# Tuning a nanobody against a Burkholderia PAAR domain

The surface covered by this nanobody combines short strands with surrounding loops, offering hydrophobic side chains, exposed backbone and a few acidic groups. It belongs to a PAAR domain-containing protein from Burkholderia contaminans.

Target: MQDIVCEGDMTDHGGVVMQGFANSDLNGRKIAGLGHLVSCPKCKGVFPIAEGSPSYDIDGVPVALHNMKTSCGASLIAGGSHGSVG

Starting nanobody: EVQLVESGGGLVQPGGSLRLSCAASGRTSGVVTAGWYRQAPGKGRELVAGITVRDDSTGYADSVKGRFTISRDNAKNTLYLQMNSLRPEDTAVYYCAFFSAVRGSGSYELEDYWGQGTLVTVSS

In silico complex, binder last:
């Protein structure tokens, strides 16, 4: 599974990706990458995306993919907030 | 390796302002994001504000939105935090942090670099 995570996508901690690349959209949603910020109600704070794709980057910043982790240990869920297929 | 030095902390009255600076030196080419964190006595270190290096996109903790502004000067490798309308609960040691992308076993990961911290005390 290689689904790209975007701003607005959720985590398995109930968090929300707050940030994405300013000029790189996927269907009108900013693509998220390593270091972008994610809110987390379970861990009560804001935490960066701590993993990124080994193969795909935007301007040298690895893109965040489904199931990658934030620094608080939450798993990113690609497409969940955008009405994904499935 | 990235070396970070904070400055600008001090004692200020409630409602006052301070501007923190973080000078970065060394190999900054791999840095993907930077931010300000703080640690109050008896508390854990928490993110205050973050900024992405490539496009200057910002994010803030709810407790500081509208009062604090993160910015950077690319030419000087300097990160700033403008703190306005300061409150006693903002009292903490403030740390700047830079995060580089490094290749892990199956993905890129963050490698973090931290300054020594600068104390901000907000007290009447």
């Amino acid at each position: 599974m290689q689904d790209i995570v975007c701003e607005g996508d959720m985590t398995d901690h109930g968090g929300v990706v707050m940030q994405g690349f300013a000029n790189s959209d996927l269907n009108g949603r900013k693509i998220a990458g390593l270091g972008h910020l994610v809110s987390c109600p379970k861990c009560k704070g804001v935490f960066p995306i701590a993993e990124g794709s080994p193969s795909y980057d935007i301007d040298g910043v690895p893109v965040a993919l489904h199931n990658m982790k934030t620094s608080c240990g939450a798993s990113l869920i690609a497409g969940g907030s955008h009405g994904s297929v499935g | 390796e990235v070396q970070l030095v904070e400055s600008g902390g001090g004692l200020v009255q409630p409602g006052g302002s301070l501007r923190l600076s973080c000078a970065a030196s060394g190999r900054t080419s791999g840095v993907v994001t930077a931010g300000w964190y703080r640690q109050a006595p008896g508390k854990g270190r928490e993110l205050v504000a973050g900024i992405t290096v490539r496009d200057d996109s910002t994010g803030y903790a709810d407790s500081v939105k509208g009062r604090f502004t993160i910015s950077r000067d690319n030419a000087k490798n300097t990160l700033y935090l403008q703190m306005n309308s300061l409150r006693p609960e903002d009292t903490a040691v403030y740390y700047c942090a830079f995060f580089s992308a490094v290749r892990g076993s199956g993905s890129y990961e963050l490698e973090d670099y931290w300054g020594q911290g600068t104390l901000v005390t907000v007290s009447s």

Numbering runs sequentially along each chain, without an antibody scheme. All structures here, and every gain, loss or tie, are computed rather than measured.

At the start, the binder's CDR1 rests on target Gly35 and Val61, while CDR2 meets target Gln19, Ala22, His36 and Asp59. CDR3 spans the target's Pro48–Pro54 stretch, and framework Leu47 lies against target Leu37 and Val46. Mutations are always in the binder, and each variant is built on the current lead, initially this starting design.

## 1. Ser107→Tyr

Carrying Ser107→Tyr, the modelled complex appears about as stable as the starting one. The CDR3 serine hydrogen-bonds to target Glu51, whereas tyrosine packs against that residue and target Met68. Trading a polar bond for ring packing seems an even exchange, and the lead is unchanged.

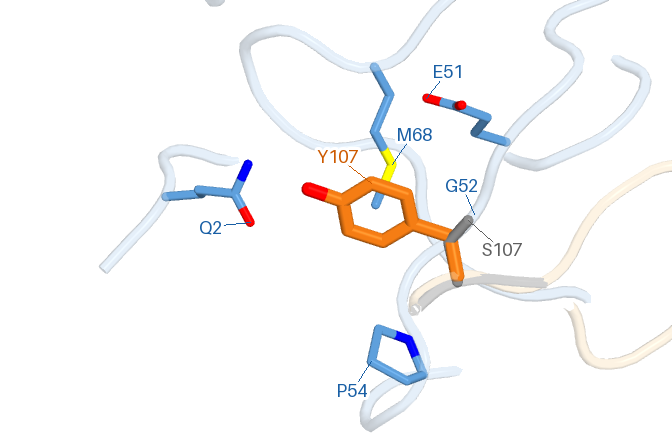
Ser107→Tyr near target Glu51 and Met68, with the old side chain gray, the new one orange and target residues blue. These views use one predicted model apiece and draw its polar contacts as dashes; some don't hold up in repeat predictions, and the text doesn't count them.

## 2. Thr52→Arg and Asp55→Asn

With Thr52→Arg and Asp55→Asn, the binder is predicted to bind far less tightly. In the lead's CDR2, Thr52 packs against target His36 and Asp55 hydrogen-bonds to the backbone of target Ala22. The variant cannot be placed reliably and is dropped. Arginine may be too long for the threonine's site, but the two effects cannot be separated.

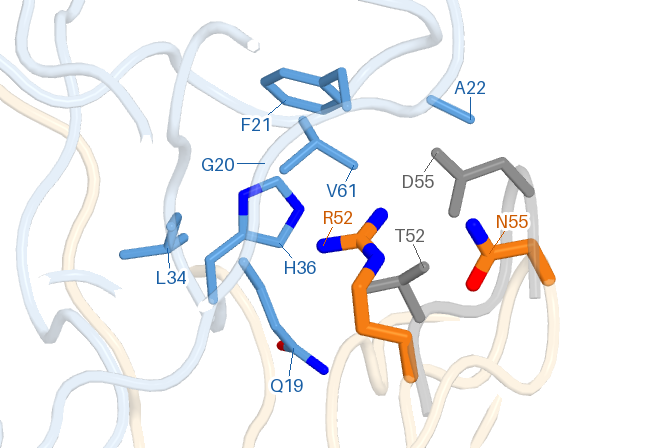
Thr52→Arg and Asp55→Asn beside target Ala22 and His36.

## 3. Arg54→Ile and Tyr108→Leu

The Arg54→Ile, Tyr108→Leu variant falls far behind the current lead in predicted binding. Arg54 in CDR2 had bonded to the backbone of target Asp59, which an isoleucine side chain cannot do. Tyr108 in CDR3 had laid its ring against target Pro54 and Pro62, a pairing leucine imitates poorly. Either loss could explain why no dependable pose emerges, and neither mutation is kept.

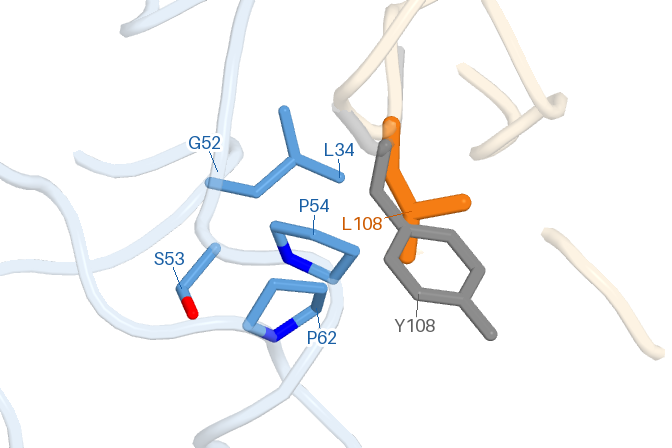
Tyr108→Leu near target Gly52, Pro54 and Pro62.

## 4. Thr33→Ala and Gly59→Pro

Carrying Thr33→Ala and Gly59→Pro, the complex is computed to be much less stable. Thr33 in CDR1 had packed on target Gly35, while Gly59 in CDR2 only grazed target Gln19 and Leu37. Alanine offers less surface and proline constrains the backbone, but with the binding mode now uncertain, the cause remains open. The pair is set aside.

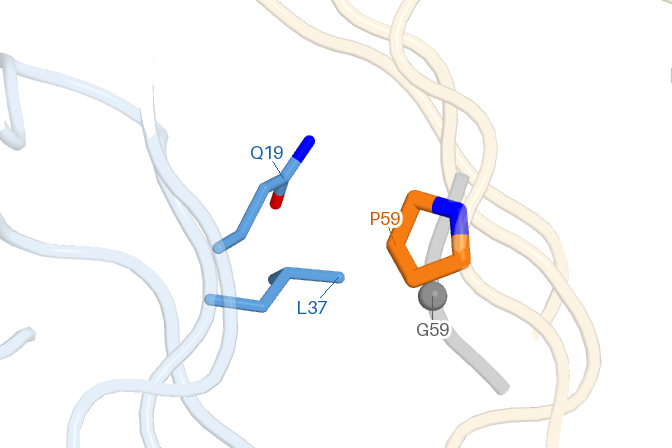
Gly59→Pro next to target Gln19 and Leu37.

## 5. Gly106→Tyr and Ser107→Tyr

With Gly106→Tyr and Ser107→Tyr, the binder is expected to bind more tightly, and this becomes the current lead. Tyr107 again packs on target Glu51 and Met68. Elsewhere, binder Ser57 gains a hydrogen bond to target Gln19, and Arg54 loses its packing on target Asp59.

Since Tyr107 alone was neutral, the gain seems to involve Tyr106, by itself or with its neighbour. Yet it only brushes target Pro54, as glycine did, so its contacts offer no explanation. Replacing glycine might steady CDR3.

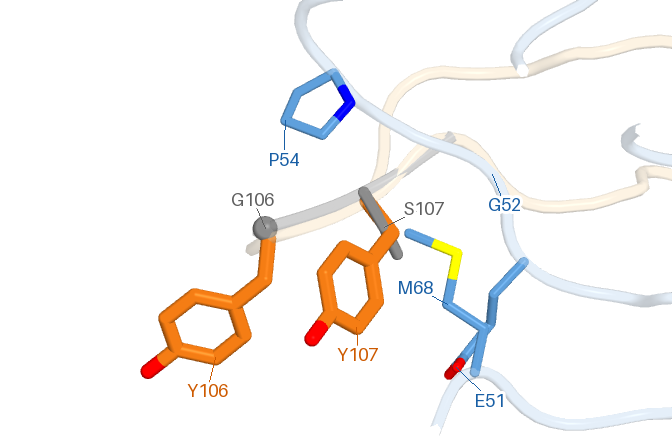
Gly106→Tyr and Ser107→Tyr alongside target Glu51, Pro54 and Met68.

## 6. Tyr106→Trp and Glu109→Gly

The Tyr106→Trp, Glu109→Gly variant's predicted binding badly underperforms the current lead. Tyr106 had little contact to lose, and Glu109 sat near target Glu51, so removing its charge might have relieved repulsion. Instead the model finds no convincing placement. A bulkier ring or a looser CDR3 could be responsible, and both mutations are discarded.

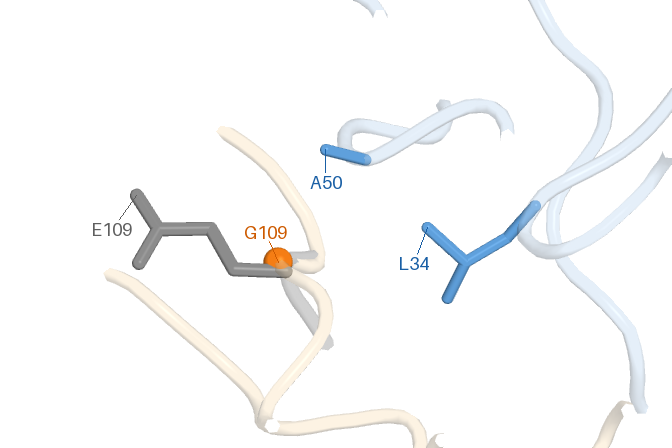
Glu109→Gly near target Leu34 and Ala50.

## 7. Glu109→Tyr

Carrying Glu109→Tyr alone, the modelled complex appears far less stable, so glutamate stays. Tyrosine removes the like-charge pairing with target Glu51 but only skims that residue and target Leu34 and Ala50. Binder Arg54 even regains its packing on target Asp59. The contacts do not account for the drop; perhaps Glu109 supports the loop's own conformation.

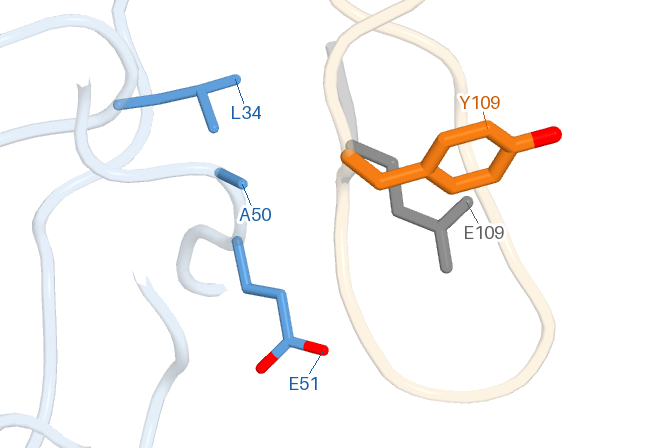
Glu109→Tyr beside target Leu34, Ala50 and Glu51.

## 8. Ala34→Met and Phe99→Leu

With Ala34→Met and Phe99→Leu, predicted binding tightens, and both pass into the current lead. Position 34 in CDR1 makes no lasting target contact before or after. At the base of CDR3, Leu99 packs on target Pro48, which phenylalanine did not steadily touch.

Binder Thr33 and Thr58 gain hydrogen bonds to target Gly35 and Gln19 respectively, and Arg54 packs on target Asp59, although Ser57 loses the bond it had gained. The binder may be seating better overall, but neither mutation can be credited alone.

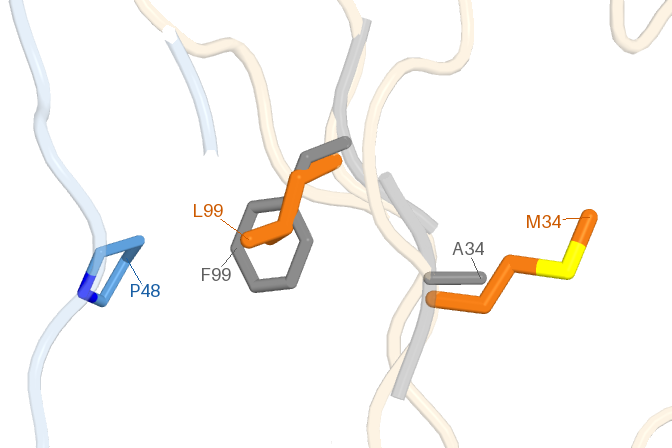
Ala34→Met and Phe99→Leu, shown with target Pro48.

## 9. Asp55→Gly

The Asp55→Gly variant parallels the current lead in predicted binding and is not adopted. Glycine gives up the bond and packing to target Ala22, and binder Thr33 and Thr52 also lose contacts. However, binder Asp56 now lies against Ala22, Val32 reaches target Leu34, and Ser57 bonds to target Gln19. The neighbours appear to compensate.

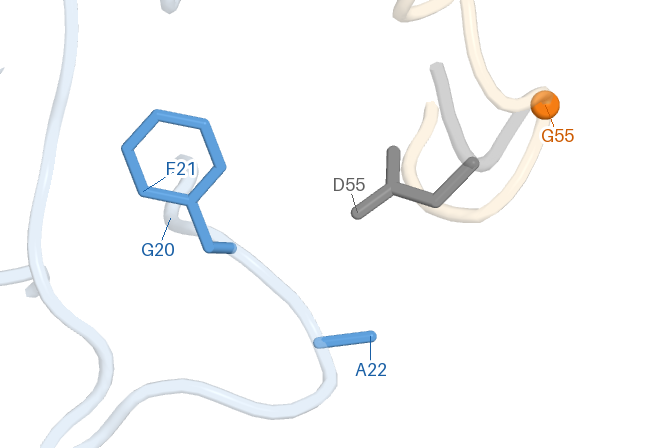
Asp55→Gly by target Gly20, Phe21 and Ala22.

## 10. Thr52→Leu

Carrying Thr52→Leu, the complex is predicted to be much less stable, and threonine is retained. Leucine still packs on target His36 and also reaches target Gln19. But the hydrogen bonds from binder Thr33 to target Gly35 and from Ser57 to Gln19 disappear. The larger side chain probably props the surfaces apart, which would fit the earlier variant containing Arg52.

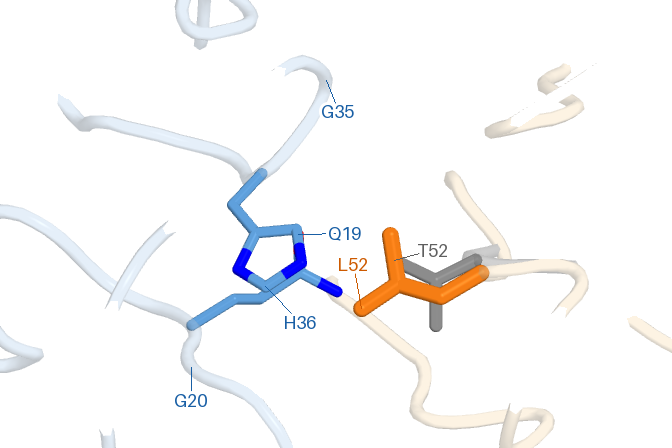
Thr52→Leu between target Gln19 and His36.

## 11. Gly59→Arg

With Gly59→Arg, modelled binding is far weaker, and the mutation is rejected. Where glycine scarcely made contact, arginine forms a salt bridge with target Glu7, bonds to the backbone of target Met18, and packs on Met18, Gln19 and Leu37. Binder Leu110 also gains a backbone bond to target Ala50.

Meanwhile, the Thr33 and Ser57 bonds vanish again, Thr52 leaves target His36, and Glu109 approaches target Glu51. Making room for arginine seems to shift the binder at a cost its attractive contacts cannot repay.

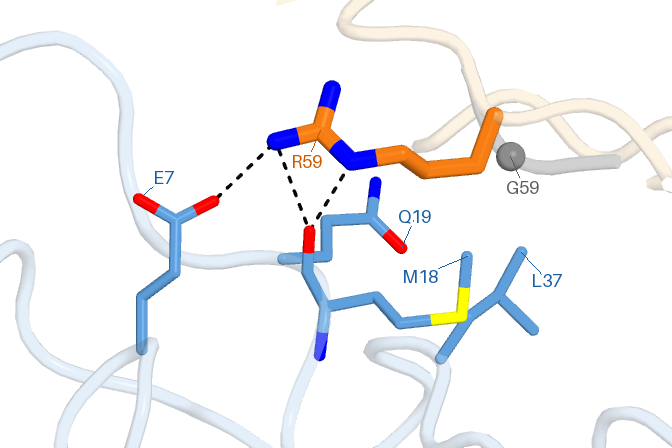
Gly59→Arg among target Glu7, Met18, Gln19 and Leu37.

## 12. Thr33→Ile and Tyr106→Glu

The Thr33→Ile, Tyr106→Glu variant underperforms the current lead in predicted binding and is not kept. Isoleucine packs on target Gly35 and Leu37 but lacks a hydroxyl to bond with the Gly35 backbone. Glu106, like tyrosine, merely brushes target Pro54, while binder Leu99 loses target Pro48. The missing hydrogen bond is a plausible cause, though the added charge may contribute.

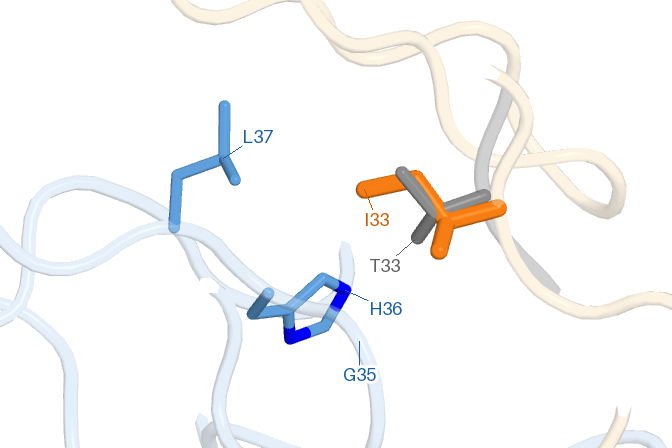
Thr33→Ile against target Gly35, His36 and Leu37.

## 13. Tyr108→Phe

Carrying Tyr108→Phe, the computed complex appears about as stable as the current lead, which keeps its tyrosine. Phenylalanine preserves both the backbone bond to target Gly52 and the packing on target Pro54 and Pro62. The hydroxyl therefore seems dispensable.

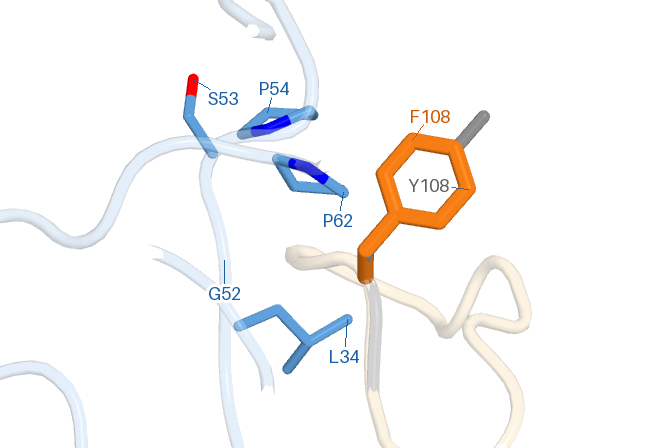
Tyr108→Phe with target Gly52, Pro54 and Pro62.

## 14. Ser57→Asp

With Ser57→Asp, the binder is predicted to bind more tightly and becomes the current lead. This CDR2 position keeps its backbone bond to target Gln19 and now packs against it too. Binder Arg54 trades its bond to the target Asp59 backbone for one to Ala22 and gains packing on target Phe21. Binder Thr52 and Thr58 lose contacts, so the benefit probably reflects a resettling of the whole loop.

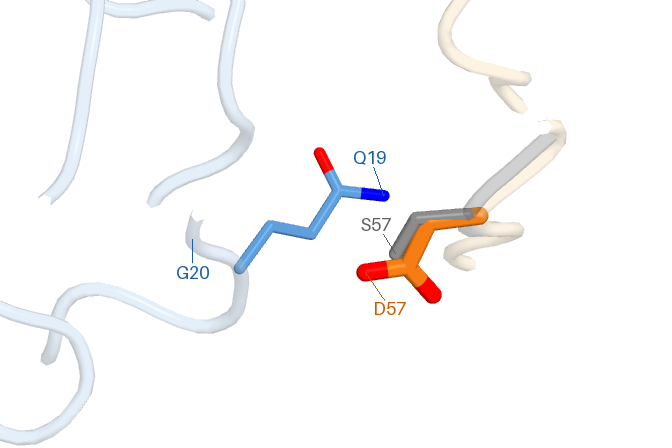
Ser57→Asp beside target Gln19 and Gly20.

## 15. Val32→Ile

The Val32→Ile variant's expected binding roughly matches the current lead, and valine stays. Isoleucine extends this CDR1 contact from target Val61 to Leu34, and binder Leu47 picks up target Leu37. These gains seem offset by losing the bond from Thr33 to target Gly35 and the packing of Leu99 on target Pro48.

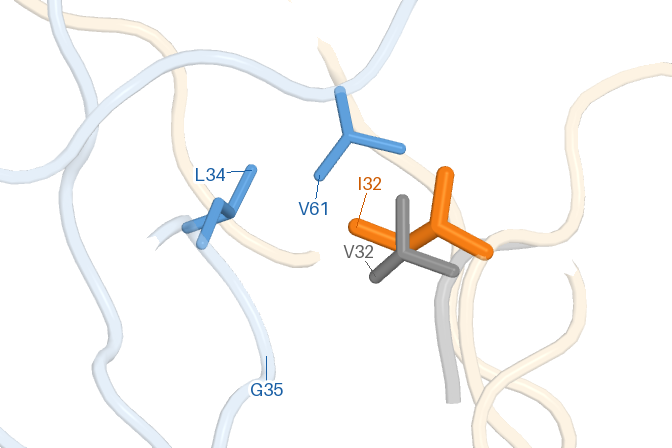
Val32→Ile near target Leu34 and Val61.

## 16. Tyr106→Asp and Tyr107→Trp

Carrying Tyr106→Asp and Tyr107→Trp, the modelled complex appears about as stable as the current lead, so neither is taken forward. Asp106 remains at the fringe of target Pro54. Tryptophan keeps the packing on target Glu51 and adds a hydrogen bond to it, but loses target Met68. In this pairing, at least, position 106 need not be aromatic.

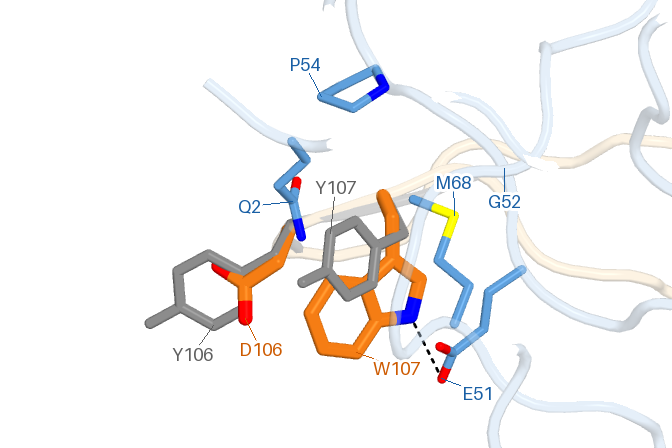
Tyr106→Asp and Tyr107→Trp near target Glu51, Pro54 and Met68.

## What this target wants

The best design is variant 14, which carries Ala34→Met, Ser57→Asp, Phe99→Leu, Gly106→Tyr and Ser107→Tyr. Its predicted binding is far better than the start's, and its interface is modelled with confidence.

Final nanobody: EVQLVESGGGLVQPGGSLRLSCAASGRTSGVVTMGWYRQAPGKGRELVAGITVRDDDTGYADSVKGRFTISRDNAKNTLYLQMNSLRPEDTAVYYCAFLSAVRGSYYYELEDYWGQGTLVTVSS

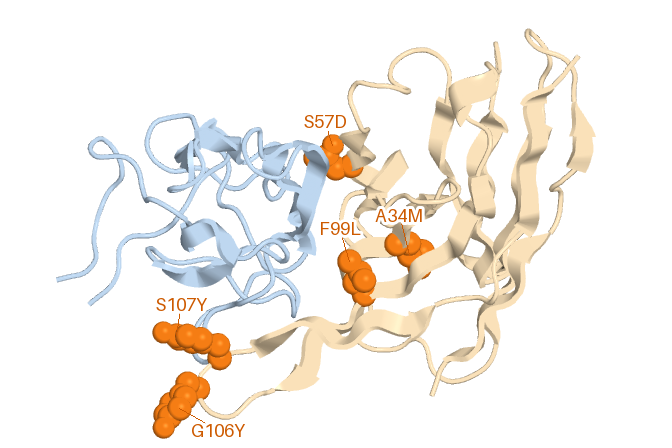
The final complex, with the target pale blue, the binder pale orange and side chains that differ from the start as orange spheres.

In CDR3, the predictions favor an aromatic ring at 108 against target Pro54 and Pro62, with the backbone bonded to target Gly52. Leu99 and Leu110 supply aliphatic packing around target Pro48, the former introduced together with Met34. Tyrosines at 106 and 107 help as a pair, although both positions allow some variety.

In CDR1 and CDR2, the predictions favor a branched hydrophobe at 32 on target Val61 and polar residues that engage exposed backbone. Thr33 bonds to target Gly35, while Arg54 bonds to target Ala22 and forms a salt bridge with target Asp59. Asp57 is preferred to serine beside target Gln19, whereas Asp55 is replaceable.

The predictions argue against enlarging binder Thr52 or Gly59, and against replacing Glu109 merely because it lies near another acid. On this surface, extra contacts appear to help only when the rest of the binder stays well seated.